User: The target is a bacterial DUF433 domain-containing protein, possibly just one domain of it, and the binder is an antibody Fv.

Target sequence: MTLSTTIYPYITANKTILGGVPIIEGTRISVRAIAGYYQMGMSVDEILAILSHLRPSQVLSALAYYFDHQQKIDQDLANASDAEFWKSQVLIYP

Starting Fv: VH: QVQLVQSGAEVKKPGASVKVSCKASGYNFLLYSMHWVRQAPGQGLEWMGETLLLDGATTYNEKFKGKATMTRDTSTSTAYMELSSLRSEDTAVYYCTIAIELKPLTTYWGQGTLVTVSS VL: DIVMTQTPLSLSVTPGQPASISCRSSQSLDQGYNYTSLEWYLQKPGQSPKLLIYKVSNRASGVPDRFSGSGSGTGFTLKISRVEAEDVGVYYCFQDGHPSATFGGGTKLEIK

Where is the site?

Reply: It spans a helical face with target Arg32, Ala33, Gly36 and Tyr37, and loops bearing Ile17, Arg28 and His53. All structures and binding outcomes here are computed predictions, not measurements. Numbering is sequential along each chain, not by an antibody scheme. Each mutant is built on and compared with the reference, the best design so far.

User: Heavy-chain Asp55, in CDR-H2, forms a salt bridge with target Arg32. What does D55W do?

Reply: The mutant scores far below the reference, and no reliable pose emerges. Tryptophan removes the charge and adds bulk, and either could be responsible.

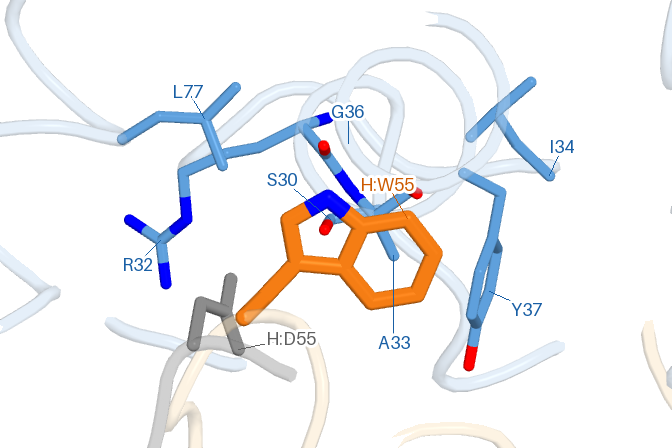
Heavy-chain D55W is overlaid on the earlier pose near target Arg32 and Ala33, with the old side chain gray, the new orange and target residues blue. Dashes in these pictures mark polar contacts in a single prediction; some don't hold up in repeat predictions, and the text doesn't count them.

User: Heavy-chain Leu52, in the same loop, rests against target Ala33. How does L52Q fare?

Reply: It is predicted to be neutral, so leucine stays. Glutamine hydrogen-bonds to the backbone of target Arg28, perhaps an even trade for the hydrophobic contact.

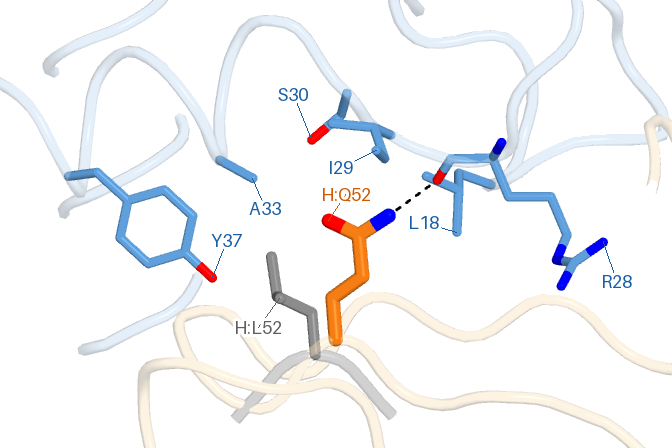
Heavy-chain L52Q is shown with target Arg28 and Ala33.

User: And heavy-chain H35W, in CDR-H1, where the histidine only grazes target Arg28?

Reply: That gives a predicted loss. Tryptophan also just brushes Arg28, so the target contacts offer no explanation.

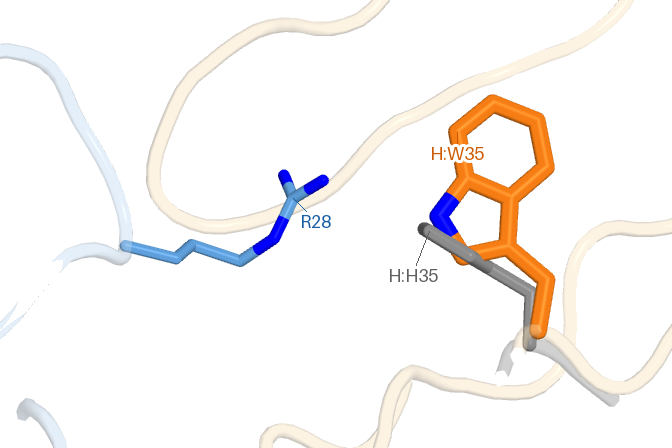
Heavy-chain H35W appears beside target Arg28.

User: Light-chain His98, in CDR-L3, lies against target Ile17, Gly26 and Thr27. What about H98Y?

Reply: This mutant is predicted to bind better and becomes the reference. Tyrosine keeps those contacts and adds a hydrogen bond to target Asn14. The larger ring probably covers this loop surface more fully while giving its hydroxyl extra reach.

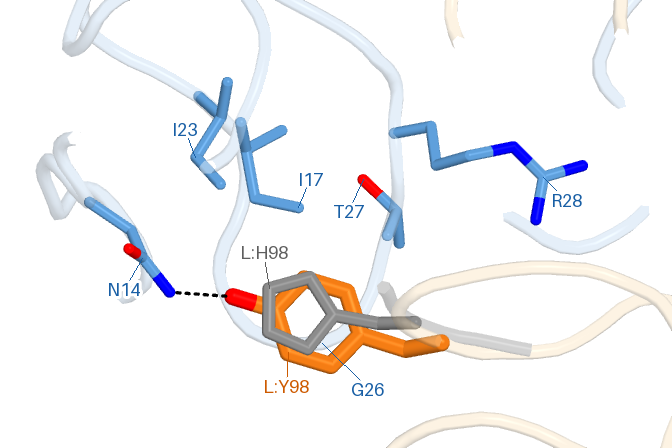
Light-chain H98Y is shown with target Asn14, Ile17, Gly26 and Thr27.

User: With light-chain Tyr98 present, heavy-chain Asp55 still pairs with target Arg32. How does D55W do here?

Reply: The predicted loss is again large, and the binder cannot be placed with confidence. The light-chain change evidently does not compensate.

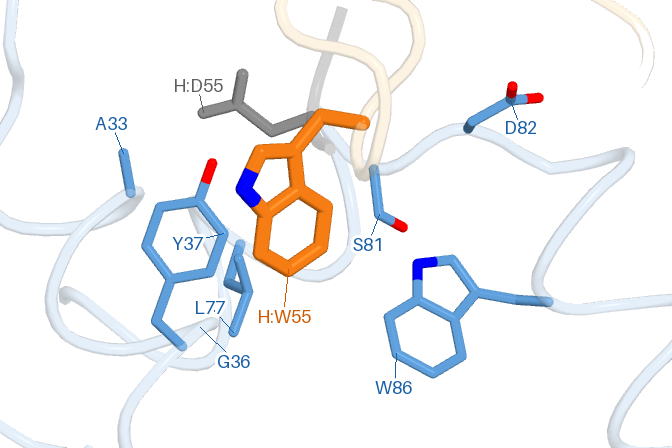
Heavy-chain D55W is drawn near target Ala33, Tyr37 and Leu77.

User: Suppose heavy-chain D55L replaces that aspartate, while heavy-chain L30R replaces a CDR-H1 leucine touching target Phe85.

Reply: The pair scores far below the reference, with no dependable pose. Leucine cannot form the salt bridge, a plausible cause, though the arginine may contribute.

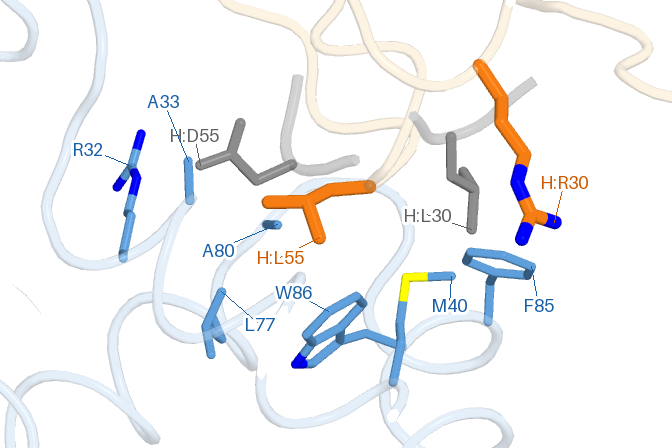
Heavy-chain D55L and L30R are shown with target Arg32, Met40 and Phe85.

User: Heavy-chain Leu31 contacts target Tyr37, Met40, Met42 and Ile50, and its backbone hydrogen-bonds to Tyr37. What if L31V accompanies heavy-chain D55S, at the Arg32 salt bridge?

Reply: Together they are predicted to be strongly deleterious, and the pose is uncertain. Serine is small and polar, which hints that avoiding bulk at 55 is not enough. However, the shorter valine could also weaken the hydrophobic cluster.

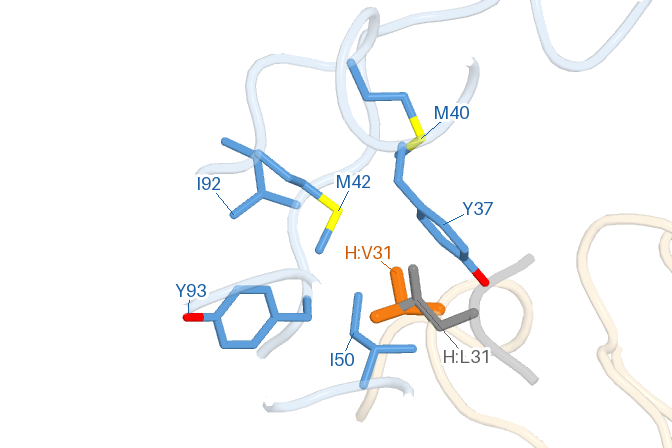
Heavy-chain L31V is drawn with target Tyr37, Met40, Met42 and Ile50.

User: What about heavy-chain D55V, at that same bridge, with light-chain P99I? The CDR-L3 proline only skims target Ile17 and Arg28.

Reply: This mutant is predicted to bind far worse and has no trustworthy pose. The proline's share is unknown, but every replacement of Asp55 removes its negative charge, making that the likeliest common cause. None is kept.

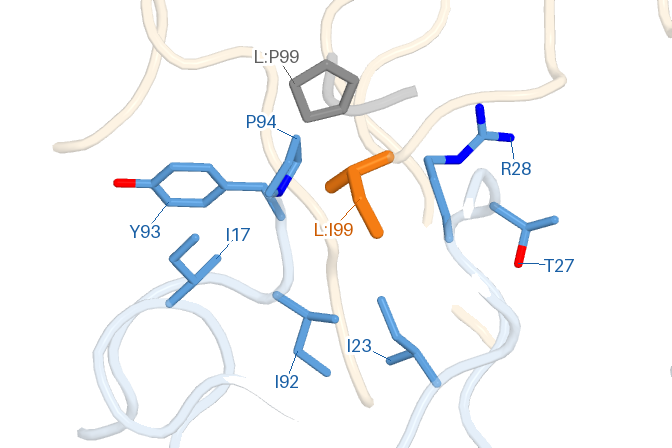
Light-chain P99I appears near target Ile17 and Arg28.

User: In the reference, heavy-chain Glu101 of CDR-H3 makes only glancing contact with target Ala49 and Ser52. What does E101K do?

Reply: It scores below the reference, although lysine settles against target Ile50. A positive charge may suit this arginine-bearing site poorly, but the contacts do not establish that.

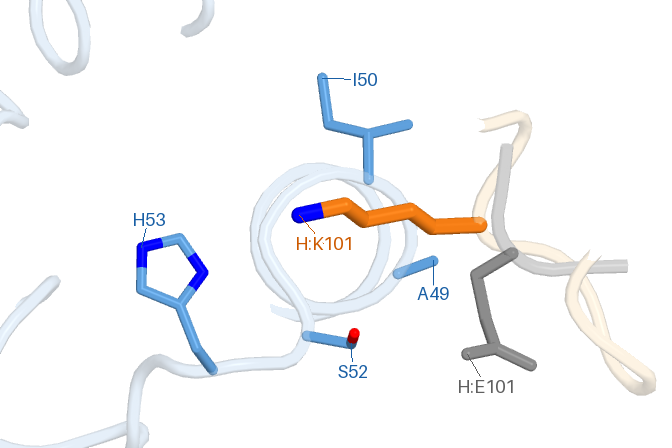
Heavy-chain E101K is shown with target Ala49, Ile50 and Ser52.

User: And heavy-chain L30G alone, at the leucine touching target Phe85?

Reply: The result is a predicted loss. Glycine scarcely reaches target Tyr37 and Trp86. Heavy-chain Glu101 gains a hydrogen bond to target Ser52, and heavy-chain Leu102 meets target Pro94, but these apparently cannot offset the missing side chain or a more flexible loop.

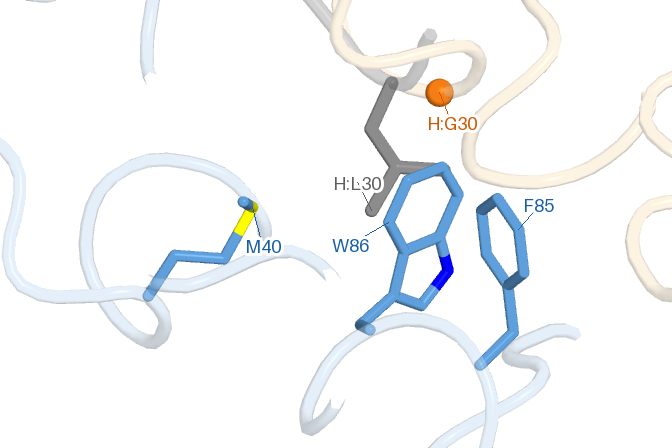
Heavy-chain L30G is drawn with target Met40, Phe85 and Trp86.

User: Heavy-chain Glu50, in CDR-H2, makes a salt bridge with target Arg28. How does E50Y fare?

Reply: It falls far below the reference in score. The pose shifts, with tyrosine against target His53. Some new contacts form, but heavy-chain Leu31 loses its packing against target Tyr37 and Ile50. The charge pair probably helps position the whole binder.

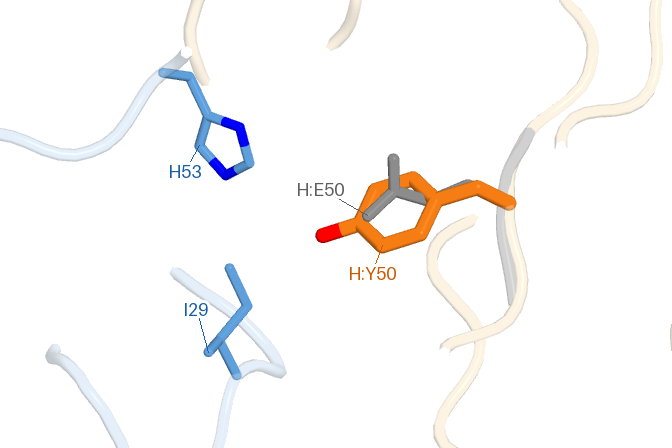
Heavy-chain E50Y is shown near target Ile29 and His53, with the old binder overlaid on the new pose.

User: Heavy-chain Leu54, in CDR-H2, contacts target Ala33, Gly36 and Phe85, while light-chain Gly32, in CDR-L1, has no lasting contact. What happens with heavy-chain L54I plus light-chain G32K?

Reply: They bring a predicted gain, and both enter the reference. Isoleucine lies against target Ala33, Gly36 and Tyr37, while lysine finds no consistent partner. Heavy-chain Asp55 gains a hydrogen bond to target Ser30, and heavy-chain Leu52 moves from target Ala33 to Ile29, though hydrogen bonds are lost elsewhere. Isoleucine may seat the loop better, but this pair alone cannot assign credit.

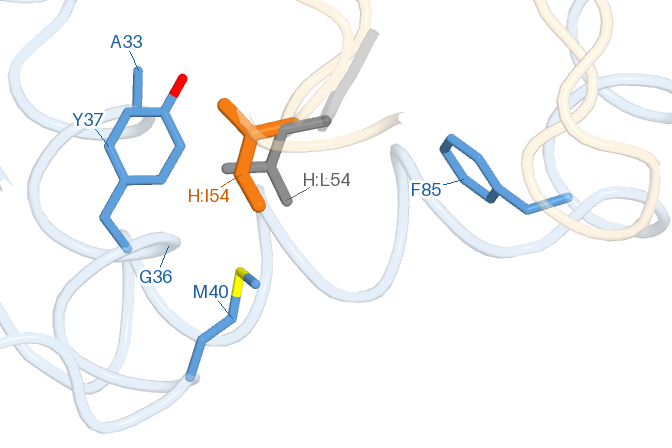
Heavy-chain L54I is drawn with target Ala33, Gly36, Tyr37 and Phe85.

User: Heavy-chain Glu101 still only brushes target Ala49 and Ser52. What does E101K do on this reference?

Reply: Once more it is predicted to be deleterious. Lysine meets target Ile50, while light-chain Lys55 loses its hydrogen bond to the backbone of target Ser52. Two positive charges near that spot may be unfavorable.

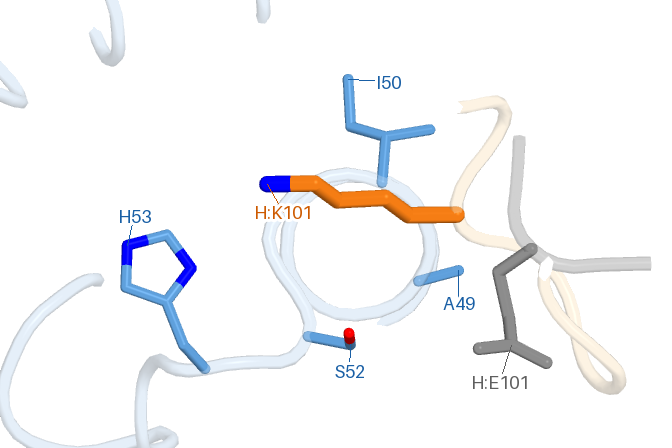
Heavy-chain E101K appears beside target Ile50, Ser52 and His53.

User: Light-chain Tyr33, in CDR-L1, touches target Tyr10 and hydrogen-bonds through its backbone to target Arg55. Light-chain Tyr98 covers target Ile17, Ile23, Gly26 and Thr27. What about Y33N with Y98N?

Reply: The double mutant is predicted to bind worse. Light-chain Asn33 and Asn98 hydrogen-bond to the backbones of target His53 and Thr27 respectively, but contacts with Tyr10, Ile23 and Gly26 disappear. Small amides probably cannot replace the rings' surface, though their separate effects are unknown.

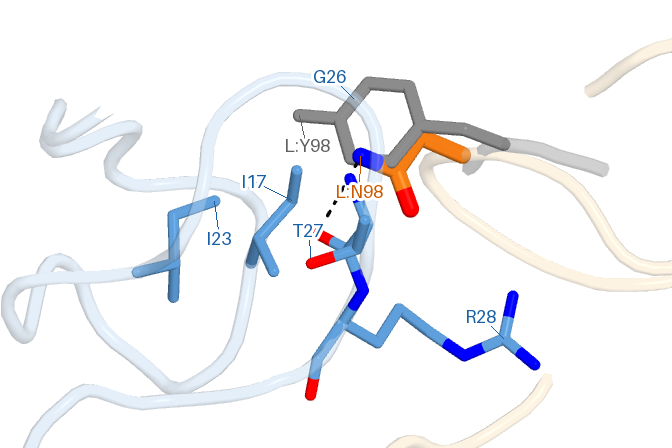
Light-chain Y98N is shown with target Ile17, Ile23, Gly26 and Thr27.

User: Heavy-chain Leu52 now sits against target Ile29. What does L52Q do in this setting?

Reply: It scores level with the reference and is not adopted. Glutamine again bonds to the backbone of target Arg28, suggesting that either a polar or a hydrophobic contact serves here.

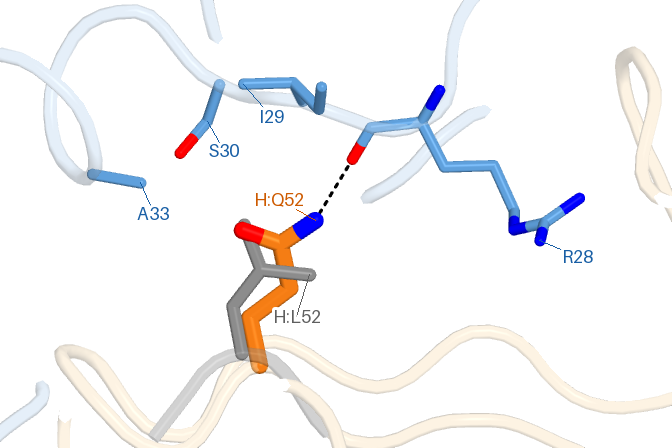
Heavy-chain L52Q is drawn with target Arg28, Ile29 and Ser30.

User: And light-chain Y33L alone, replacing the tyrosine that meets target Tyr10 and Arg55?

Reply: No real change is predicted, so tyrosine remains. Leucine rests on target His53, and the backbone of light-chain Lys32 takes over the bond to target Arg55, while light-chain hydrogen bonds to target Gln58 and Ser52 vanish. The ring seems dispensable, which tentatively points to position 98 in the double asparagine mutant's predicted loss.

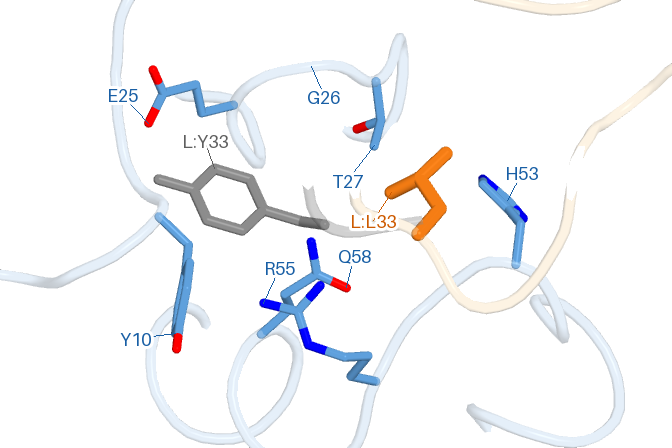
Light-chain Y33L is shown with target Tyr10, His53 and Arg55.

User: Heavy-chain Ile54 lies against target Ala33, Gly36 and Tyr37. What if I54L restores leucine, leaving light-chain Lys32 in place?

Reply: The reversion scores below the reference, which supports isoleucine as a contributor to the earlier predicted gain. Leucine touches the same residues, but heavy-chain Asp55 loses its bond to target Ser30, and heavy-chain Arg72 its bond to the backbone of target Ala80. Isoleucine branches closer to the backbone and may position its neighbors better.

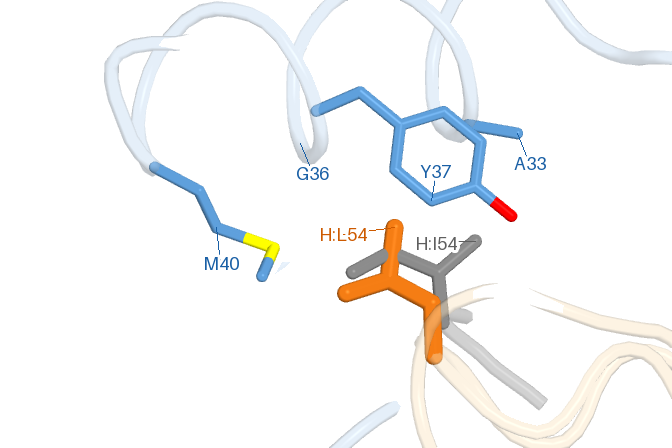
Heavy-chain I54L appears with target Ala33, Gly36 and Tyr37.

User: Heavy-chain Leu53, in CDR-H2, has no consistent target contact. What does L53P do?

Reply: It is predicted to be beneficial and joins the reference. Proline makes no steady contact either, so its effect is probably indirect, perhaps stiffening the loop that presents Ile54 and Asp55. Heavy-chain Asp55 now touches target Ala33, the backbone of heavy-chain Leu30 hydrogen-bonds to target Tyr37, and light-chain Tyr35 meets target Ser52, although some other contacts are lost.

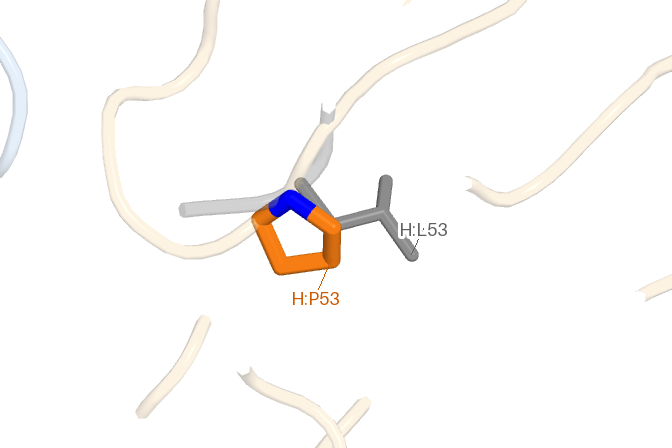
Heavy-chain L53P is shown with no target residue near enough to draw.

User: Which design is best overall?

Reply: The one carrying heavy-chain L53P and L54I with light-chain G32K and H98Y. It scores far above the start and has a confidently predicted interface, though any contribution from G32K is unproven.

Final Fv: VH: QVQLVQSGAEVKKPGASVKVSCKASGYNFLLYSMHWVRQAPGQGLEWMGETLPIDGATTYNEKFKGKATMTRDTSTSTAYMELSSLRSEDTAVYYCTIAIELKPLTTYWGQGTLVTVSS VL: DIVMTQTPLSLSVTPGQPASISCRSSQSLDQKYNYTSLEWYLQKPGQSPKLLIYKVSNRASGVPDRFSGSGSGTGFTLKISRVEAEDVGVYYCFQDGYPSATFGGGTKLEIK

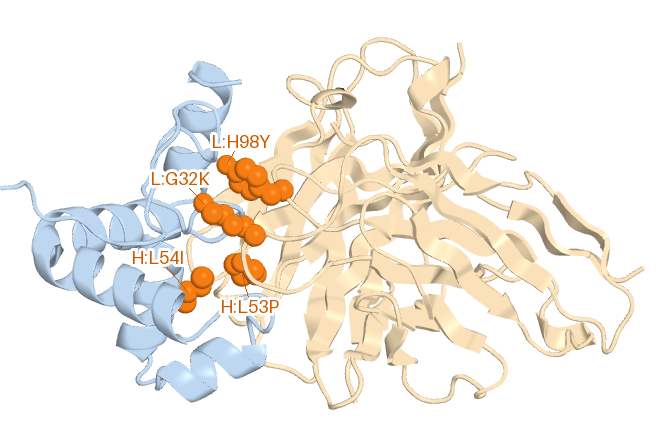
The whole final complex has the target in pale blue, the binder in pale orange and side chains that differ from the start as orange spheres.

User: So what does this target want from a binder?

Reply: Above all, the predictions favor acidic partners for its arginines: heavy-chain Asp55 for target Arg32, and heavy-chain Glu50 for target Arg28. Light-chain Asp96 also pairs with Arg28, though it is untested.

Around those anchors, they favor hydrophobic coverage. That means heavy-chain Ile54 against target Ala33, Gly36 and Tyr37, with proline before it, and light-chain Tyr98 over target Ile17, Gly26 and Thr27. Heavy-chain Leu30 reaches target Met40, and heavy-chain Leu31 fits among target Tyr37, Met42 and Ile50, although Leu31 is never varied alone. Heavy-chain 52 tolerates glutamine, and light-chain 33 tolerates leucine.

The predictions argue against replacing either heavy-chain acidic anchor, against tryptophan at heavy-chain 35, glycine at 30 or lysine at 101, and against trading the tyrosines at light-chain 33 and 98 together for asparagine.